# Fitting a two-helix minibinder to YfiO

The starting design is a 66-residue minibinder that lays two helices against a largely helical surface of YfiO, a subunit of the bacterial outer membrane protein assembly complex.

Target sequence: MTVRCKGSFGVDRSDRDPQHARAAFSDFSKLVRGYPNSQYTTDATKRLVFLKDRLAKYEYSVAEYYTERGAWVAVVNRVEGMLRDYPDTQATRDALPLMENAIPSDADECAS

Starting design: QNLLNSKNLSSEERREYLLDLVREAKEIAEEQLEAAKGDDEEARRFRAAVRAALESFDKAEEELLQ

The predicted pose of the binder on its target:
Amino acid sequence: MTVRCKGSFGVDRSDRDPQHARAAFSDFSKLVRGYPNSQYTTDATKRLVFLKDRLAKYEYSVAEYYTERGAWVAVVNRVEGMLRDYPDTQATRDALPLMENAIPSDADECAS
Amino acid sequence: QNLLNSKNLSSEERREYLLDLVREAKEIAEEQLEAAKGDDEEARRFRAAVRAALESFDKAEEELLQ
Repeated sequence: MTVRCKGSFGVDRSDRDPQHARAAFSDFSKLVRGYPNSQYTTDATKRLVFLKDRLAKYEYSVAEYYTERGAWVAVVNRVEGMLRDYPDTQATRDALPLMENAIPSDADECAS
Repeated sequence: QNLLNSKNLSSEERREYLLDLVREAKEIAEEQLEAAKGDDEEARRFRAAVRAALESFDKAEEELLQ
């Protein structure tokens, strides 16, 4: 007699997730990092570090928005994306406590 | 928005912030395309990958402007 528990409460009613932007930044970053032409990619790499830092701050602001709403699955999804795409930014390090707060408190009722 | 202080950004402010980032990334990609002018297979693959990234950034920009 197990109650189905999703933990995805209130996640997707707001603005569209900018998936195209996330994918584009990820693919472009991999591209720049993967080519050995360092004369031109050195400048692009420096600018991408600043862009990644700012993009991680964007994701942090989204994770905070979901934290305030108690949308814990959305928080985890965003922070996991930050860990995957921007692992070496300060905003990602700052987001880790949000993920700890998102340990499923709604899962108390879920029998596994 | 030059400087993101992360508290209480509206959805609109977050969208504008991300749009600025996309536009800067497009600028970088265009510079990379101009820099990689060889005829060898590596340069061709790099340019093709950069063009694909530019198309993705164009879609991202369109999405954010809606």

The binder's first helix sets Tyr17, Leu21 and Ile28 along target Arg47, Leu51, Arg54 and Tyr58. Its second brings Phe46 against target Leu31 and Tyr35, and Phe57 against target Ala24, Phe25 and Phe28.

All structures and effects here are computed, and none is confirmed by experiment. Each step is compared with its parent, the best design so far.

## Step 1: p.Ser6Glu, p.Leu18Arg, p.Glu31Tyr, p.Phe57Leu

Problem: What happens when these four changes alter the opening loop and both helices?

Solution: Predicted binding diminishes sharply, and the binder cannot be placed reliably. In the parent, Ser6 touches target Tyr60, Leu18 meets target Pro18 and Tyr58, Glu31 pairs with target Arg47, and Phe57 lies against two aromatic rings. Lost packing or charge pairing could be responsible, but no change is isolated.

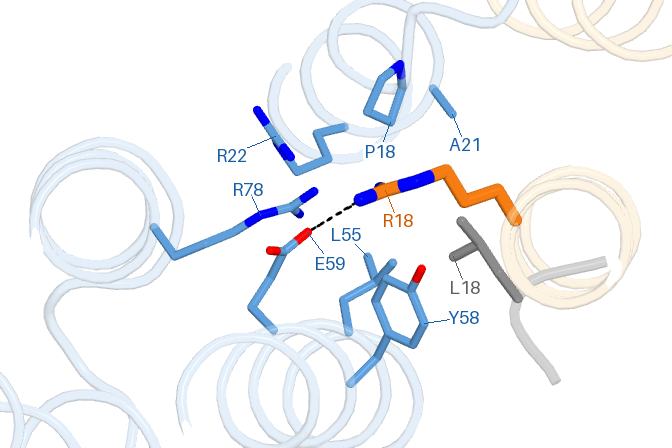
Binder p.Leu18Arg, with the old side chain gray, the new one orange, and target residues including Pro18 and Tyr58 blue. Here and below, any dashes link polar atoms that lie close in one sampled model; the text goes by what most predictions agree on, which may be fewer bonds.

## Step 2: p.Leu4Glu, p.Gln32Val, p.Arg45Gln, p.Glu63Gln

Problem: The loop gains an acid, helix 1 a valine and helix 2 two glutamines. Which way does binding move?

Solution: The set is predicted to boost binding and becomes the parent. The contacts do not explain why. Glu4 loses leucine's contact with target Lys57, Gln45 leaves target Tyr35, and Val32 and Gln63 give up hydrogen bonds to the target's Tyr40 backbone and His20, respectively.

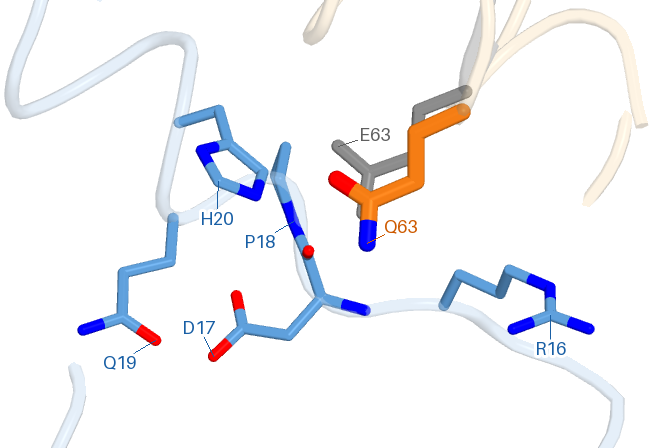
Binder p.Glu63Gln near target Asp17 and His20.

## Step 3: p.Glu27Trp, p.Phe46Arg

Problem: How does the binder fare with an aromatic ring added to helix 1 and one traded for a charge in helix 2?

Solution: Binding is predicted to diminish, so the parent stays. Trp27 rests on target Arg47 but cannot keep glutamate's salt bridge. Arg46 retains target Tyr35 and hydrogen-bonds to Tyr40, yet abandons the target's nonpolar Leu31. Either trade may be costly.

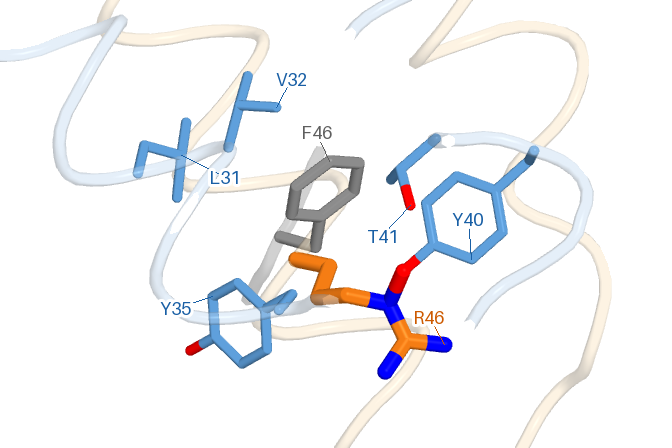
Binder p.Phe46Arg with target Leu31, Tyr35 and Tyr40.

## Step 4: p.Ala25Lys

Problem: What does a long, positive side chain do midway along helix 1?

Solution: It greatly diminishes predicted binding and is dropped. Binder Ala25 only grazes target Phe28 and Leu51, yet with lysine no dependable arrangement emerges. This nonpolar spot probably lacks room for a long, charged residue.

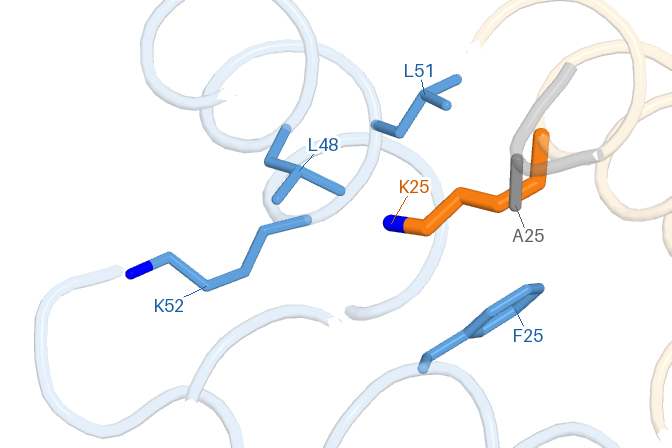
Binder p.Ala25Lys beside target Phe25, Leu48 and Leu51.

## Step 5: p.Ala29Ser

Problem: Does one added hydroxyl on helix 1 matter?

Solution: Yes, it is predicted to diminish binding, and alanine stays. Binder Ala29 sits against target Phe28, whereas serine finds no lasting partner, and binder Ile28 loses that ring too. A methyl likely suits the aromatic surface better than a hydroxyl needing a hydrogen bond.

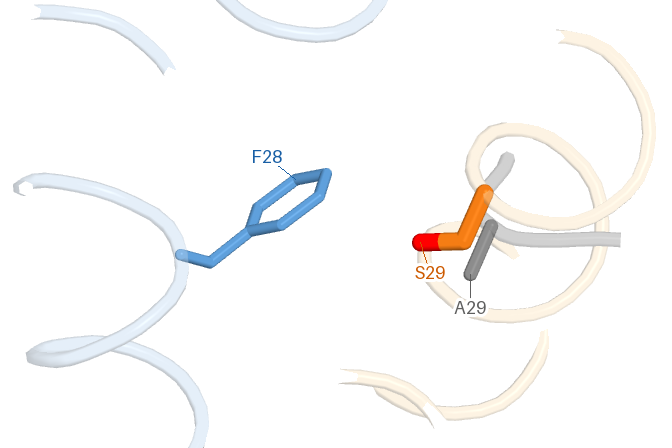
Binder p.Ala29Ser and target Phe28.

## Step 6: p.Leu21Thr, p.Ala53Tyr

Problem: Suppose a side chain shrinks on helix 1 while another grows on helix 2. What follows?

Solution: Modelled binding diminishes, and neither change is kept. Binder Leu21 spans target Leu51, Arg54 and Leu55, while threonine reaches only Leu55. Tyr53 extends alanine's contact with target Phe28 to Asp27 and Leu31. The lost leucine packing may outweigh that gain, or tyrosine may be too bulky.

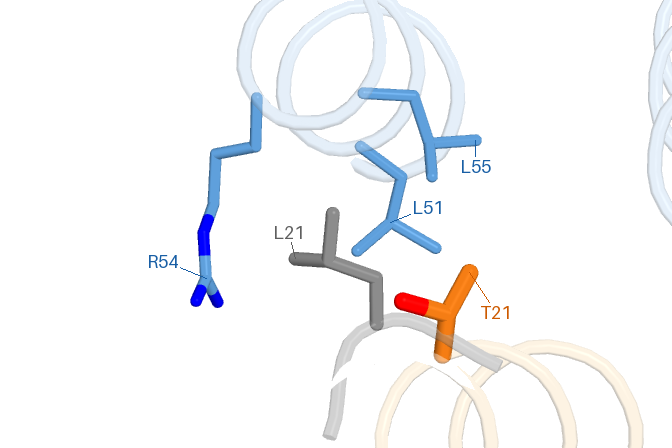
Binder p.Leu21Thr with target Leu51, Arg54 and Leu55.

## Step 7: p.Arg14Ile

Problem: What comes of exchanging arginine for a branched hydrocarbon early in helix 1?

Solution: The exchange is predicted to diminish binding, leaving the parent in place. Binder Arg14 lies against target Tyr58 and Tyr65, but isoleucine keeps only Tyr58. Arginine's reach and positive charge plausibly serve these aromatic rings better.

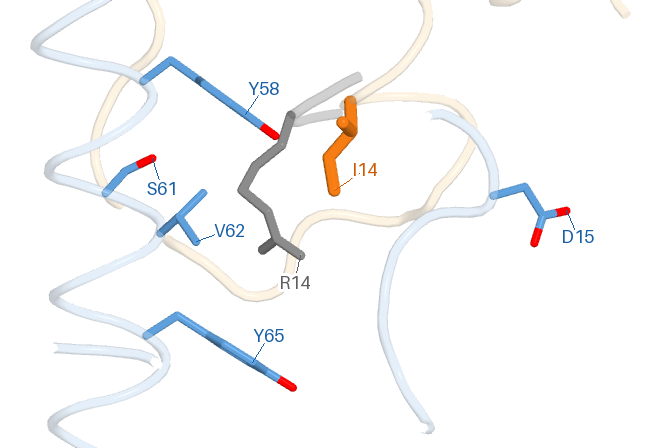
Binder p.Arg14Ile near target Asp15, Tyr58 and Tyr65.

## Step 8: p.Leu3Gln, p.Ser6His, p.Arg14Val, p.Phe46Val

Problem: How do two loop changes combine with a new valine in each helix?

Solution: Together they diminish predicted binding severely and are discarded. Neither Gln3 nor His6 holds the target, though their predecessors did little. Val14 loses target Tyr65 and Val46 loses target Leu31, making the shortened helical side chains the likelier causes.

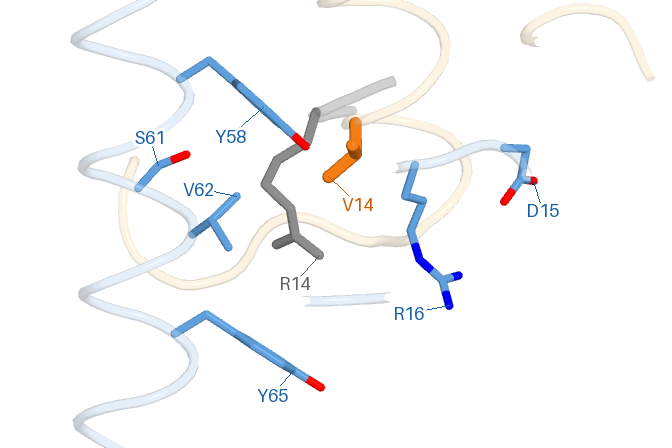
Binder p.Arg14Val alongside target Tyr58 and Tyr65.

## Step 9: p.Glu27Asn, p.Ala29Phe

Problem: What if helix 1 sheds a negative charge and acquires a ring?

Solution: Expected binding diminishes, so the parent stands. Asn27 forfeits the salt bridge to target Arg47. Phe29 keeps target Phe28 and adds Leu48, but binder Ile28 and Ala53 both lose Phe28. The ring may displace its neighbours, though its effect cannot be separated from the lost charge.

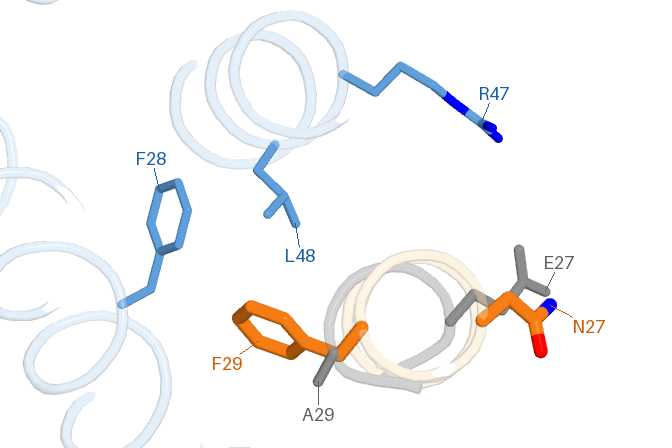
Binder p.Ala29Phe and p.Glu27Asn with target Phe28, Arg47 and Leu48.

## Step 10: p.Ala25Gly, p.Ala49Asp

Problem: One alanine becomes glycine in helix 1, another aspartate in helix 2. What should we expect?

Solution: A boost in binding is predicted, and both changes carry forward. Gly25, like alanine, only brushes the target, and Asp49 keeps alanine's contact with target Leu31. Binder Glu27 even loses its salt bridge to target Arg47, so the contacts leave the gain unexplained.

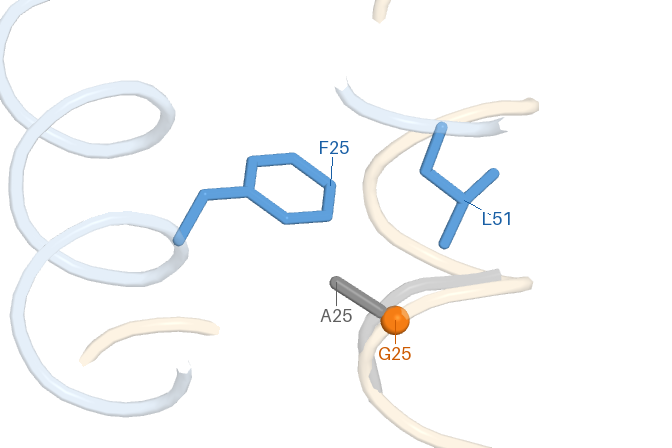
Binder p.Ala25Gly beside target Phe25 and Leu51.

## Step 11: p.Tyr17Phe, p.Phe57Leu

Problem: What is the effect of removing a hydroxyl from helix 1 and a ring from helix 2?

Solution: The pair is predicted to diminish binding greatly and is set aside. Phe17 still lies on target Arg54 and Tyr58, without tyrosine's hydrogen bond to the Arg54 backbone. Leu57 keeps target Ala24 but loses Phe25 and Phe28. This step alone cannot tell the two losses apart.

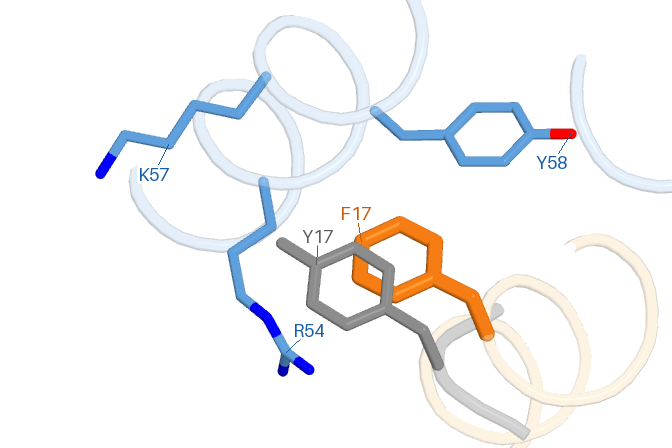
Binder p.Tyr17Phe with target Arg54, Lys57 and Tyr58.

## Step 12: p.Ser6Leu, p.Tyr17Phe

Problem: And if p.Tyr17Phe comes with a loop leucine instead?

Solution: Predicted binding holds about level, and the parent is retained. Leu6 trades serine's contacts with target Ser61 and Glu64 for Lys57, while Phe17 again lacks the backbone hydrogen bond. Unless new contacts compensate, that bond seems dispensable, which points to p.Phe57Leu in step 11.

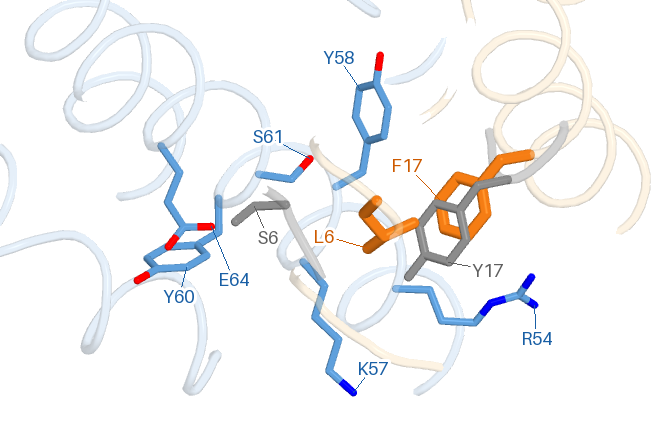
Binder p.Tyr17Phe and p.Ser6Leu near target Arg54, Lys57, Tyr58 and Glu64.

## Step 13: p.Ala53Val

Problem: What do two extra methyl groups do in the middle of helix 2?

Solution: They are predicted to boost binding, giving a new parent. Where alanine meets only target Phe28, valine also reaches Asp27 and Leu31, apparently filling spare room. Nearby, binder Asp49 leaves target Leu31 to hydrogen-bond with target Tyr35, and binder Ser56 gains a hydrogen bond to target Asp27.

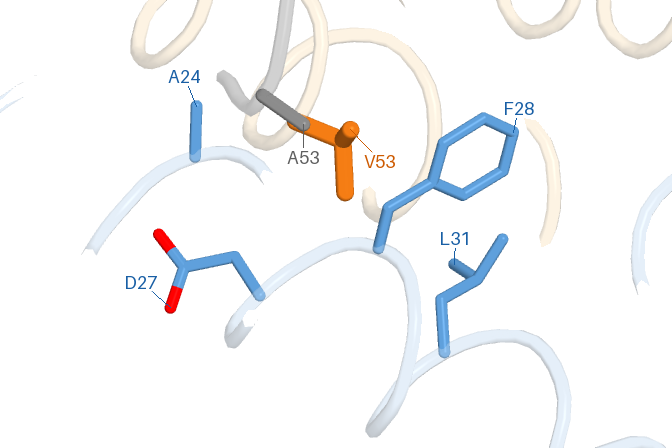
Binder p.Ala53Val among target Ala24, Asp27, Phe28 and Leu31.

## Step 14: p.Ile28Trp

Problem: How does helix 1 respond when isoleucine grows into tryptophan?

Solution: Computed binding diminishes, and isoleucine remains. Trp28 keeps target Phe28, Ala44 and Arg47 and adds Leu31. However, binder Ala29 loses target Phe28 and binder Phe46 loses target Thr41, suggesting that the large indole disturbs the surrounding fit.

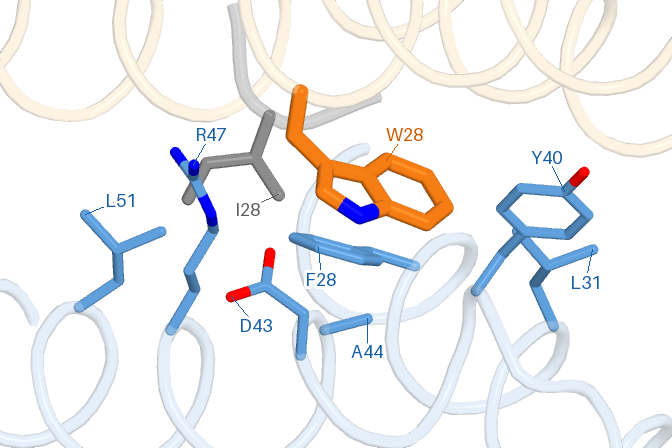
Binder p.Ile28Trp with target Phe28, Leu31, Ala44 and Arg47.

## Step 15: p.Ala35Arg, p.Asp49Ala, p.Val53Ala, p.Gln63Glu

Problem: What results when arginine enters helix 1 and three helix 2 positions regain their starting residues?

Solution: Binding is predicted to diminish steeply, so the set is rejected. Arg35 keeps alanine's partner, target Tyr40, and Glu63 gains hydrogen bonds to target His20. Ala49 loses the bond to target Tyr35, and Ala53 retreats to target Phe28 alone. Given step 13, losing valine probably contributes.

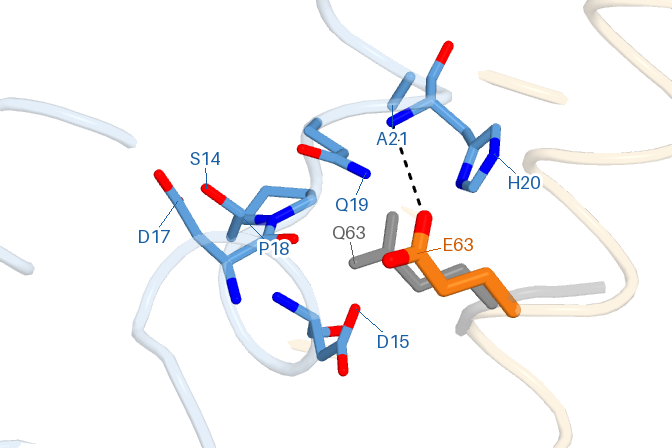
Binder p.Gln63Glu near target Pro18 and His20.

## Step 16: p.Arg14Lys, p.Tyr17Phe, p.Gly25Glu, p.Val32Met

Problem: Where do these four changes, all on helix 1, leave the design?

Solution: They leave predicted binding much diminished, and the parent stays. Lys14 lacks arginine's salt bridge to target Asp15, and Phe17 loses its backbone hydrogen bond. Glu25 presses on target Phe25, Phe28 and Leu51, and Met32 on target Phe28 and Ala44, where contact had been light. Charge at position 25 is a plausible culprit, echoing step 4.

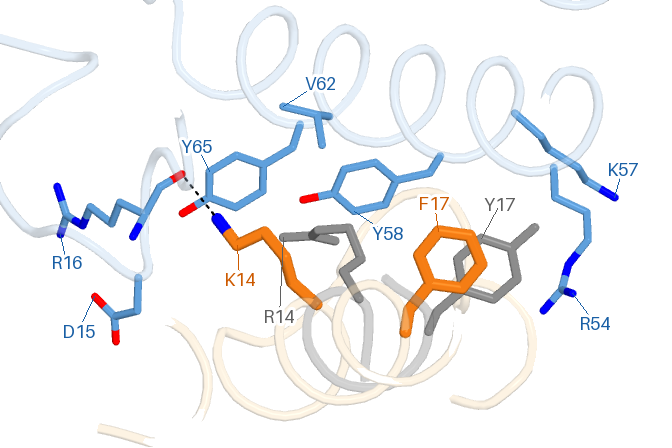
Binder p.Arg14Lys and p.Tyr17Phe with target Asp15, Arg54 and Tyr58.

## The resulting design

The best design comes from step 13 and is predicted to bind far better than the start, with a confidently modelled interface. It carries p.Leu4Glu, p.Ala25Gly, p.Gln32Val, p.Arg45Gln, p.Ala49Asp, p.Ala53Val and p.Glu63Gln.

Final sequence: QNLENSKNLSSEERREYLLDLVREGKEIAEEVLEAAKGDDEEARQFRADVRAVLESFDKAEEQLLQ

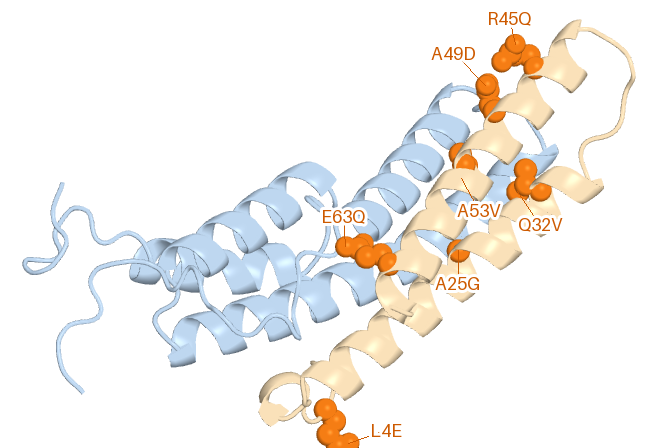
The final complex, with the target pale blue, the binder pale orange and side chains that differ from the start as orange spheres.

## What does YfiO want from a binder?

The predictions favor closely fitted nonpolar side chains over target Phe25, Phe28 and Leu31. On the binder, that means valine at 53, the only gain traced to a single change, with isoleucine at 28, alanine at 29 and a tiny residue at 25. Phe57, Phe46 and Leu21 also appear to carry the interface, though that evidence comes from combined changes.

Around this core, the predictions favor binder Arg14, which reaches target Asp15 and Tyr58, and appear to accept tyrosine or phenylalanine at 17. Binder Glu31, Asp49 and Ser56 supply polar links to target Arg47, Tyr35 and Asp27, respectively, although none is tested alone.

They disfavor long, charged residues at binder position 25, a hydroxyl at 29, tryptophan at 28 and short, branched replacements at 14. Added bulk seems to pay only where it fills space without displacing the neighbours from target Phe28.